# Antibody variants against S-adenosylmethionine decarboxylase proenzyme

A phenylalanine on a helix, flanked by alanines and aspartates, marked the site studied here on S-adenosylmethionine decarboxylase proenzyme from Pseudonocardia. The binder was an antibody Fv. All structures and outcomes were computed, and none was confirmed by experiment.

Target sequence: MHVLADVTDVADPACFDPAFLVDAFHDALREAGTTVRRTLVEEFTPHGTSVMVVLAESHASLHTWPERRTMLIDAFTCGPVSPLPVVEKFAAKLGDCRVEVTRVDRGSGGPEH

Starting binder: VH: QVQLQESGPGLVKPSETLSLTCTVSGFSLRFGGWHWVRQAPGKGLEWLGVIYGKGYPKYNTPFTSRLTISVDTSKNQFSLKLSSVTAADTAVYYCARPGILYISHWGQGTLVTVSS VL: EIVLTQSPDFQSVTPKEKVTITCRASQSVDDLLHWYQQKPDQSPKLLIKHADELVSGIPSRFSGSGSGTDFTLTINSLEAEDAATYYCQQSFSGLTTFGQGTKLEIK

Computed backbone of the complex, before any changes:
Amino acid sequence: MHVLADVTDVADPACFDPAFLVDAFHDALREAGTTVRRTLVEEFTPHGTSVMVVLAESHASLHTWPERRTMLIDAFTCGPVSPLPVVEKFAAKLGDCRVEVTRVDRGSGGPEH
Amino acid sequence: QVQLQESGPGLVKPSETLSLTCTVSGFSLRFGGWHWVRQAPGKGLEWLGVIYGKGYPKYNTPFTSRLTISVDTSKNQFSLKLSSVTAADTAVYYCARPGILYISHWGQGTLVTVSS
Amino acid sequence: EIVLTQSPDFQSVTPKEKVTITCRASQSVDDLLHWYQQKPDQSPKLLIKHADELVSGIPSRFSGSGSGTDFTLTINSLEAEDAATYYCQQSFSGLTTFGQGTKLEIK
Repeated sequence: MHVLADVTDVADPACFDPAFLVDAFHDALREAGTTVRRTLVEEFTPHGTSVMVVLAESHASLHTWPERRTMLIDAFTCGPVSPLPVVEKFAAKLGDCRVEVTRVDRGSGGPEH
Repeated sequence: QVQLQESGPGLVKPSETLSLTCTVSGFSLRFGGWHWVRQAPGKGLEWLGVIYGKGYPKYNTPFTSRLTISVDTSKNQFSLKLSSVTAADTAVYYCARPGILYISHWGQGTLVTVSS
Repeated sequence: EIVLTQSPDFQSVTPKEKVTITCRASQSVDDLLHWYQQKPDQSPKLLIKHADELVSGIPSRFSGSGSGTDFTLTINSLEAEDAATYYCQQSFSGLTTFGQGTKLEIK
């Protein structure tokens, strides 16, 4: 299952601090039962941070847009571990915000799956 | 320029609570992570925990039942309380601020002795 | 818990020699391994971050290498002021840990 989340109206600007973002995202991933294997962090000019995480279960990513008080999350897992709790647990660490989630099934062998 | 300064009693009796404060200047405590690390005399470094400015704490596993880290943004201070101390808690205590996934700035450290 | 084991615990070395200190992790920490120098009665000072990135203001005689489980700190031409204890630290797990330390003395 693949989960796409739009996190908007993030009230607290401290949530966009890269040190907080990386640690909180890792905590959410571990709390959801995924296993972190590798992390890449890139900061962009003029603003924004991208966190790309390789999981034993596949991957997750976080991209921020501080000027718009927005964060974009994708989380994909191939096994029994659901990626949906990642979004819920991470968003809970942000405080006041709005979350919209889209779920996508992937890797099916045919249209009846 | 970020500066960190530890303060608190240098002597604590066994079974009591060790209490320290770190005063931060040159940077707002509302942002970043704020760490406590200790070093027993002649021993290595031991990470105790971290708190982020929004009040998100994490503690090293052996300390989860005894340790509280808190933040006072109005004073730009964060603090440590370690309950039920023994002689094994005698150490130099450092407050510190990380960069991304590393520790970049350290306070000067304060020795706390646990003795009756 | 990720255990970091340094080698050697102690080394006495001659100025101008090359010194190598190793850090072995009990499981992969990717490149999230950092090196600190602590001189007597001083706070630790960051030397190398992310395995091989030299921190601004640190002399170029210091270098780091490795990834996964095996890491090395190298001092290419030792100077007297390099007498200190050196620590590796991993930040890969949610709970950070330090190696036990390596003490260098100048002979």

The prefixes H: and L: mark the binder's heavy and light chains, and target residues have no prefix. Numbering is sequential along each chain. At the start, CDR-H2 lay against that phenylalanine, F20, and the acidic pair D23 and D27. CDR-H3 reached P18, V22 and E43, while the light chain met R30 and V36 to R38. Each mutant was compared with the parent, the best design up to that point.

1. Predicted affinity after H:K54N improved greatly, and this mutant became the parent. The CDR-H2 lysine had rested against C15, F20 and L94. Asparagine exchanged L94 for A14 and kept a hydrogen bond to the K93 backbone. A short, neutral side chain probably suited this largely nonpolar patch better than a long, charged one.

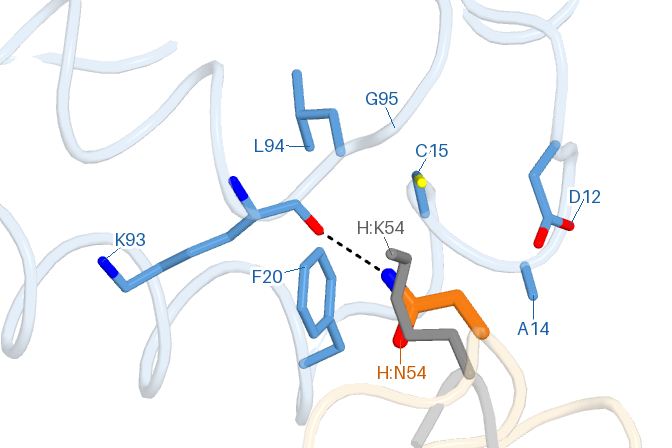
H:K54N beside A14, C15, F20 and K93, with the old side chain gray, the new one orange and target residues blue. Here and below, any dashes link polar atoms that lie close in one sampled model; some don't hold up in repeat predictions, and the text doesn't count them.

2. Carrying H:I100G, the binder was predicted to attach less firmly, so the parent stood. The CDR-H3 isoleucine had touched P18, whereas glycine made no lasting contact, and neighboring H:L101 lost V22. Removing the side chain likely cost nonpolar packing and may have loosened the loop.

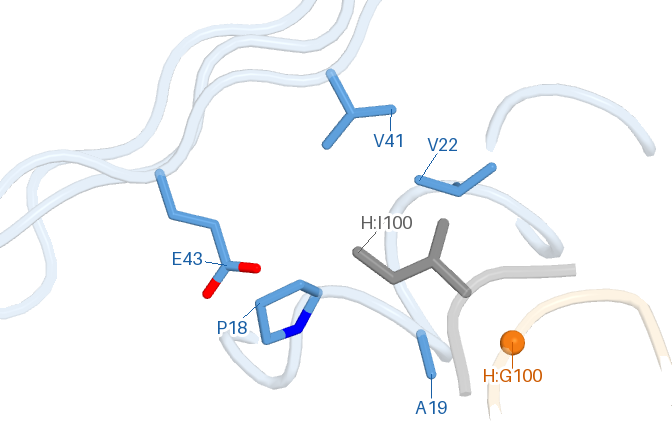
H:I100G near P18, A19 and V22.

3. Together, H:R30S, H:Y56W and H:K58A strongly disfavored predicted binding and were dropped. In the parent, H:R30 formed a salt bridge with D12, and H:K58 did so with D23 and D27. H:Y56 lay against F20, A24 and K93 and hydrogen-bonded to D27. The mutant could not be placed reliably on the target, leaving its contacts unknown. Lost charge pairing was a plausible cause, but no single edit could be blamed.

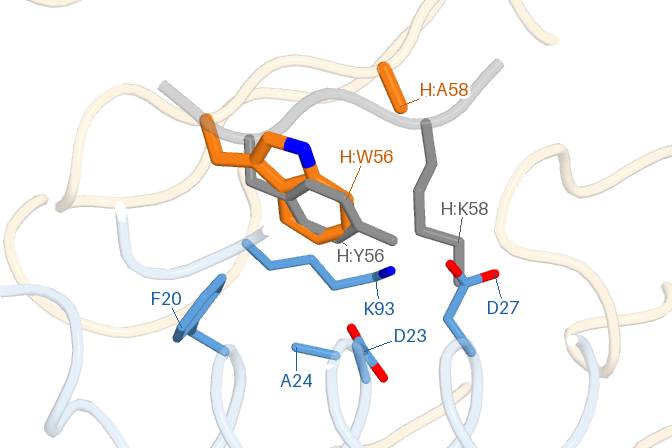
H:Y56W and H:K58A with F20, D23, A24, D27 and K93.

4. With H:N54R engineered in, the binder was modelled as a far looser partner, and asparagine stayed. Arginine gave up A14 but added a salt bridge to D12, contact with L94 and a hydrogen bond to the L94 backbone. These gains did not explain the result. As with lysine, accommodating a long cation here may have cost more than its contacts returned.

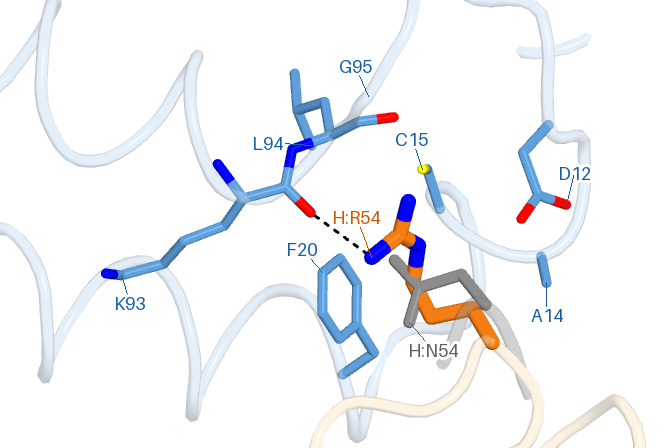
H:N54R among D12, C15, F20, K93 and L94.

5. H:P98N rendered the binder stickier in the prediction and was carried forward. Proline at this CDR-H3 position had no persistent target contact, and asparagine only grazed A19. So little contact hardly explained the gain, though replacing the rigid proline may have let the loop settle differently.

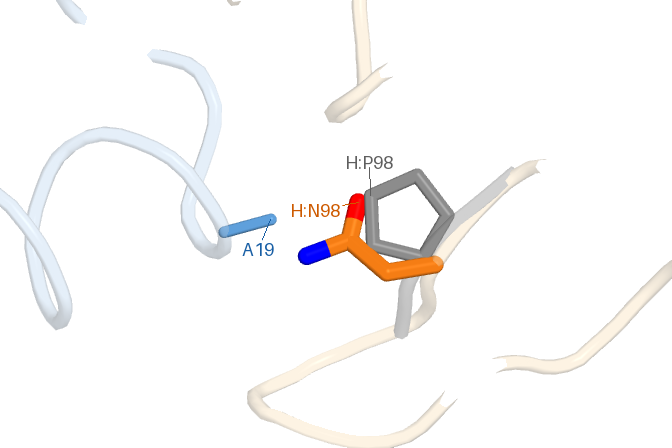
H:P98N near A19.

6. Computed affinity after L:D30V was essentially unchanged, and the parent was retained. The CDR-L1 aspartate had leaned on R38, while valine only brushed R37, and L:F92 lost its own R37 contact. A negative charge here appeared dispensable despite the nearby arginines.

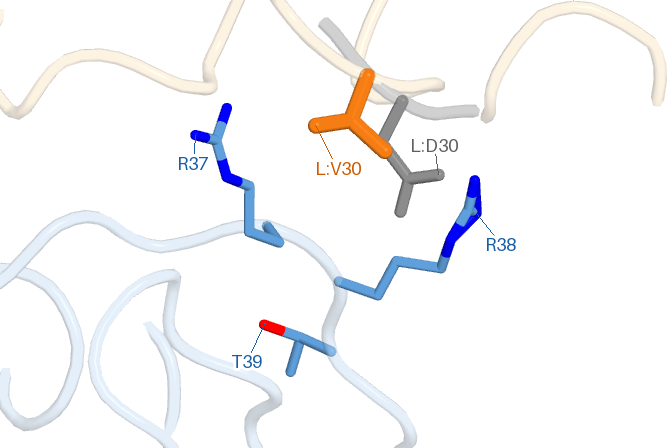
L:D30V alongside R37, R38 and T39.

7. Carrying H:Y56K, H:I100E and L:A51I, the binder was expected to hold far less firmly, and none was kept. H:K56 retained F20 but lost A24, K93 and the hydrogen bond to D27. H:E100 gave up P18 and V22 and brought its negative charge close to E43. Light-chain position 51 made no steady contact in either form. L:D30 gained a hydrogen bond to the T39 backbone, but other heavy-chain packing against A14, C15 and D27 disappeared. Lost aromatic packing and charge repulsion were both plausible, though inseparable, causes.

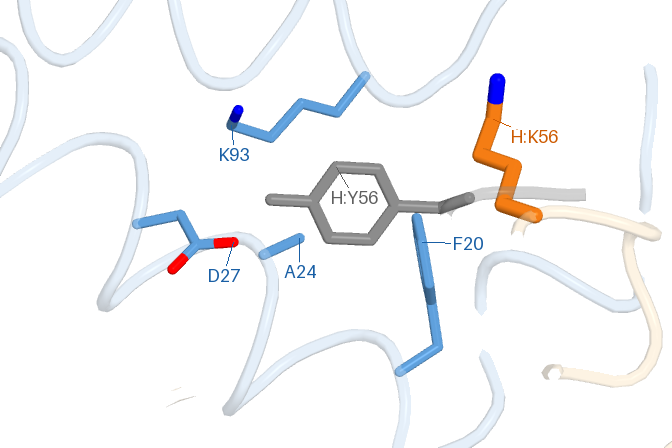
H:Y56K with F20, A24, D27 and K93.

8. H:G53H in CDR-H2 disfavored modelled binding, so glycine remained. Glycine had only skimmed A14, whereas histidine lay against A14, C15 and F20. H:R30 picked up A14 too, but H:N54 lost A14 and C15, and H:Y52 lost A19. The new ring seemed to displace its neighbors from surface they already covered.

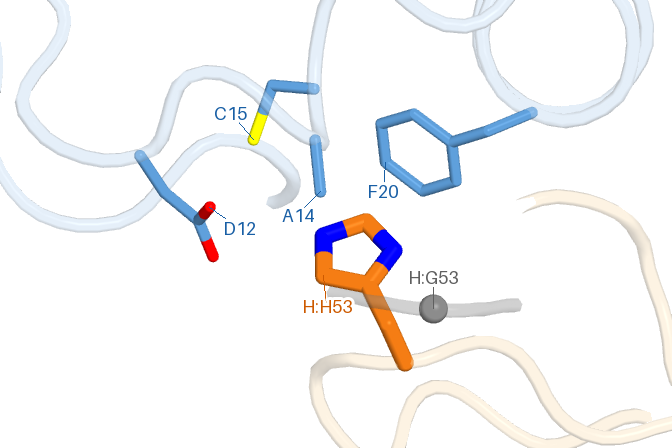
H:G53H beside A14, C15 and F20.

9. With H:L29V, H:P57T and L:D30V built in, the binder was a tighter predicted partner and became the parent. Neither heavy-chain position held a steady target contact before or after, and light-chain position 30 shifted from R38 to R37. L:S93 gained a backbone hydrogen bond to R30, while H:K58 stopped packing against D23 and L:F92 against R37. Since L:D30V alone had been neutral, the heavy-chain edits may have helped through loop shape, but neither was isolated.

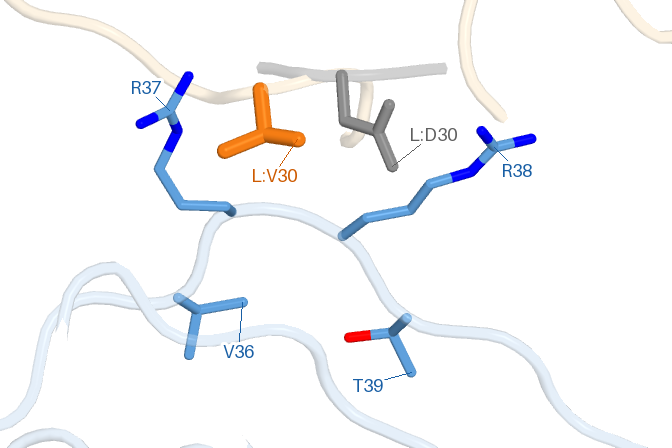
L:D30V near V36, R37 and R38.

10. L:S93D left the binder about as sticky in the model and was not adopted. The backbone at this CDR-L3 position hydrogen-bonded to R30 with either side chain, although L:F92 lost its corresponding bond. Aspartate formed no salt bridge with the arginine, which may be why its charge brought no benefit.

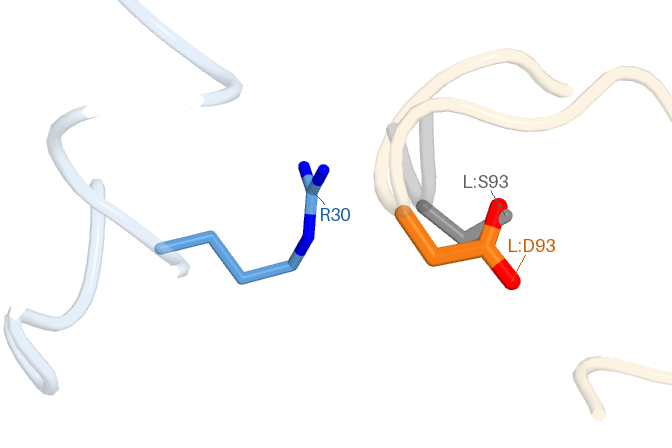
L:S93D beside the target's R30.

11. Predicted affinity after H:N54W fell, and the parent stood. Tryptophan kept A14, C15 and F20 and extended to K93 and L94, while H:F31 lost D17. Lysine, arginine and tryptophan had each now trailed asparagine, suggesting that size mattered here as well as charge.

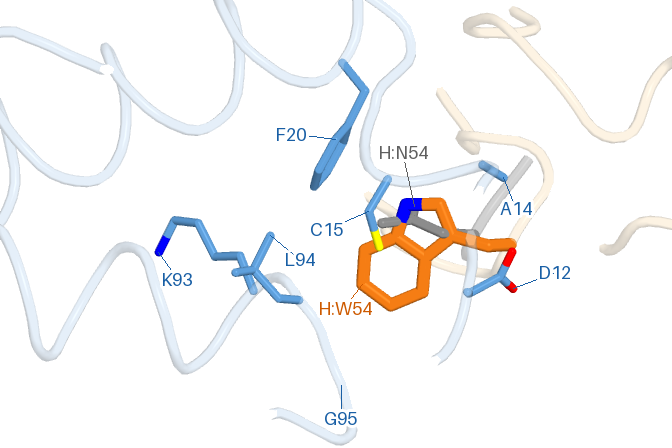
H:N54W among A14, C15, F20, K93 and L94.

12. Carrying H:Y52M, the binder was computed to attach less firmly, so tyrosine stayed. Methionine still met F20 and D23 but lost A19 and the hydrogen bond to D23. H:N54 regained its bond to the K93 backbone, which apparently could not make up for the missing ring and hydroxyl.

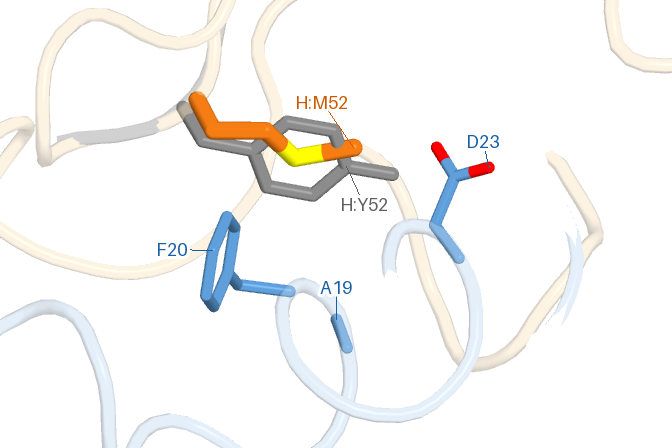
H:Y52M against A19, F20 and D23.

13. The combination of H:Y56K, H:I100E and L:V30G strongly disfavored predicted binding and was discarded. H:K56 again kept only F20. H:E100 traded V22 for V41 and sat near the like-charged E43, while L:G30 merely grazed V36 and R37. H:G99 and L:D31 gained backbone hydrogen bonds to A19 and R37, respectively, but heavy-chain packing against A14, C15 and D27 was lost again. The resemblance to mutant 7 implicated the shared heavy-chain pair without separating its members.

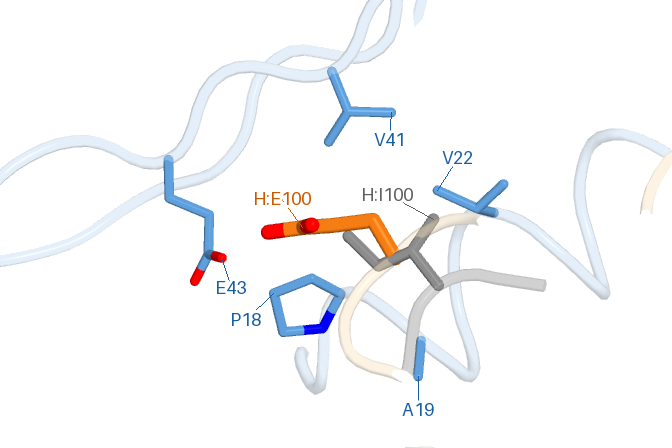
H:I100E near V22, V41 and E43.

14. With H:G99S, H:I100G and L:V30G introduced, the binder was predicted to be a looser partner, and the parent remained. H:S99 lost glycine's faint touch on A19, and H:G100 gave up V22 and only brushed A19. L:G30 scarcely reached R37, and L:S93 lost its bond to R30. The result agreed with mutant 2 on the value of isoleucine, although the other edits may have contributed.

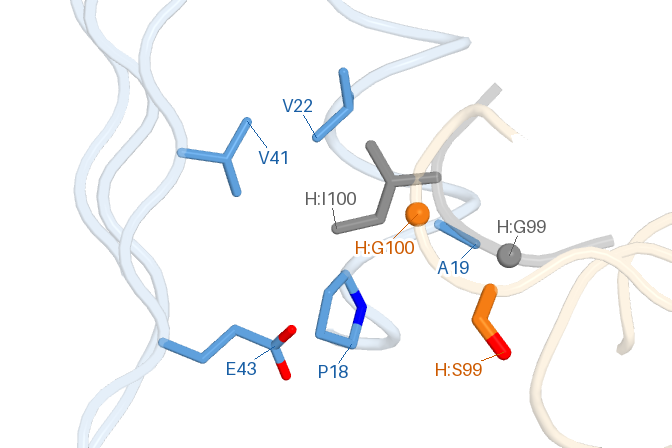
H:I100G and H:G99S near P18, A19 and V22.

15. H:Y52R rendered the binder far less sticky in the prediction and was not kept. Arginine retained F20 and formed a salt bridge with D23, but lost A19. In addition, H:N54 lost A14, H:Y56 lost A24, and L:S93 lost its bond to R30. Taken with the methionine result, this suggested that a flexible chain could not replace tyrosine's fit against the helix, even with a complementary charge.

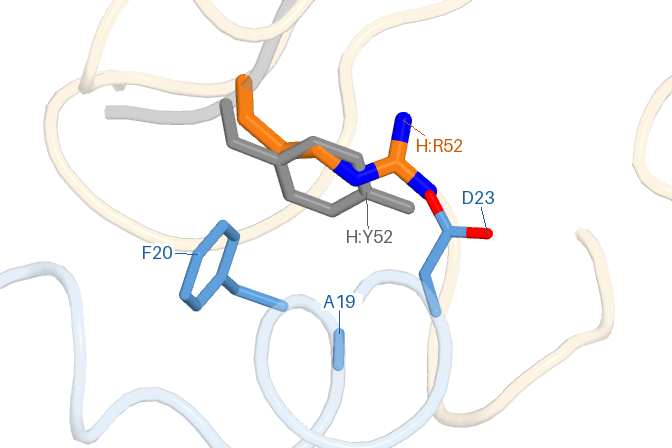
H:Y52R against A19, F20 and D23.

The best design overall was mutant 9, which carried H:L29V, H:K54N, H:P57T, H:P98N and L:D30V. Its predicted binding was far better than that of the start, and its interface was modelled with confidence.

Final binder: VH: QVQLQESGPGLVKPSETLSLTCTVSGFSVRFGGWHWVRQAPGKGLEWLGVIYGNGYTKYNTPFTSRLTISVDTSKNQFSLKLSSVTAADTAVYYCARNGILYISHWGQGTLVTVSS VL: EIVLTQSPDFQSVTPKEKVTITCRASQSVVDLLHWYQQKPDQSPKLLIKHADELVSGIPSRFSGSGSGTDFTLTINSLEAEDAATYYCQQSFSGLTTFGQGTKLEIK

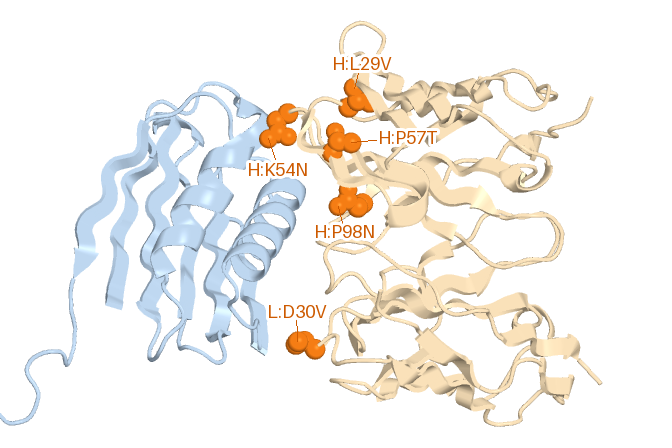
The whole final complex, with the target pale blue, the binder pale orange and side chains that differ from the start as orange spheres.

The predictions favored a binder whose CDR-H2 covered F20 and the surrounding helix. Tyrosines at H:52 and H:56 combined ring packing with hydrogen bonds to D23 and D27, and H:K58 paired with both acids, although H:56 and H:58 were only edited alongside other positions. Compact, neutral asparagine was preferred at H:54, with glycine beside it at H:53. In CDR-H3, nonpolar H:I100 and H:L101 covered V22, and asparagine was favored over proline at H:98. At the edges, H:F31 and H:G32 met D17, and the CDR-L3 backbone bonded to R30, while L:30 and L:93 each tolerated either an acid or a small neutral residue.

The predictions argued against bulk at H:53 or H:54, flexible replacements for H:Y52, glycine at H:100 and, less certainly, an acid there near E43. Added contacts or salt bridges did not by themselves improve predicted binding, particularly when neighboring residues lost their own hold.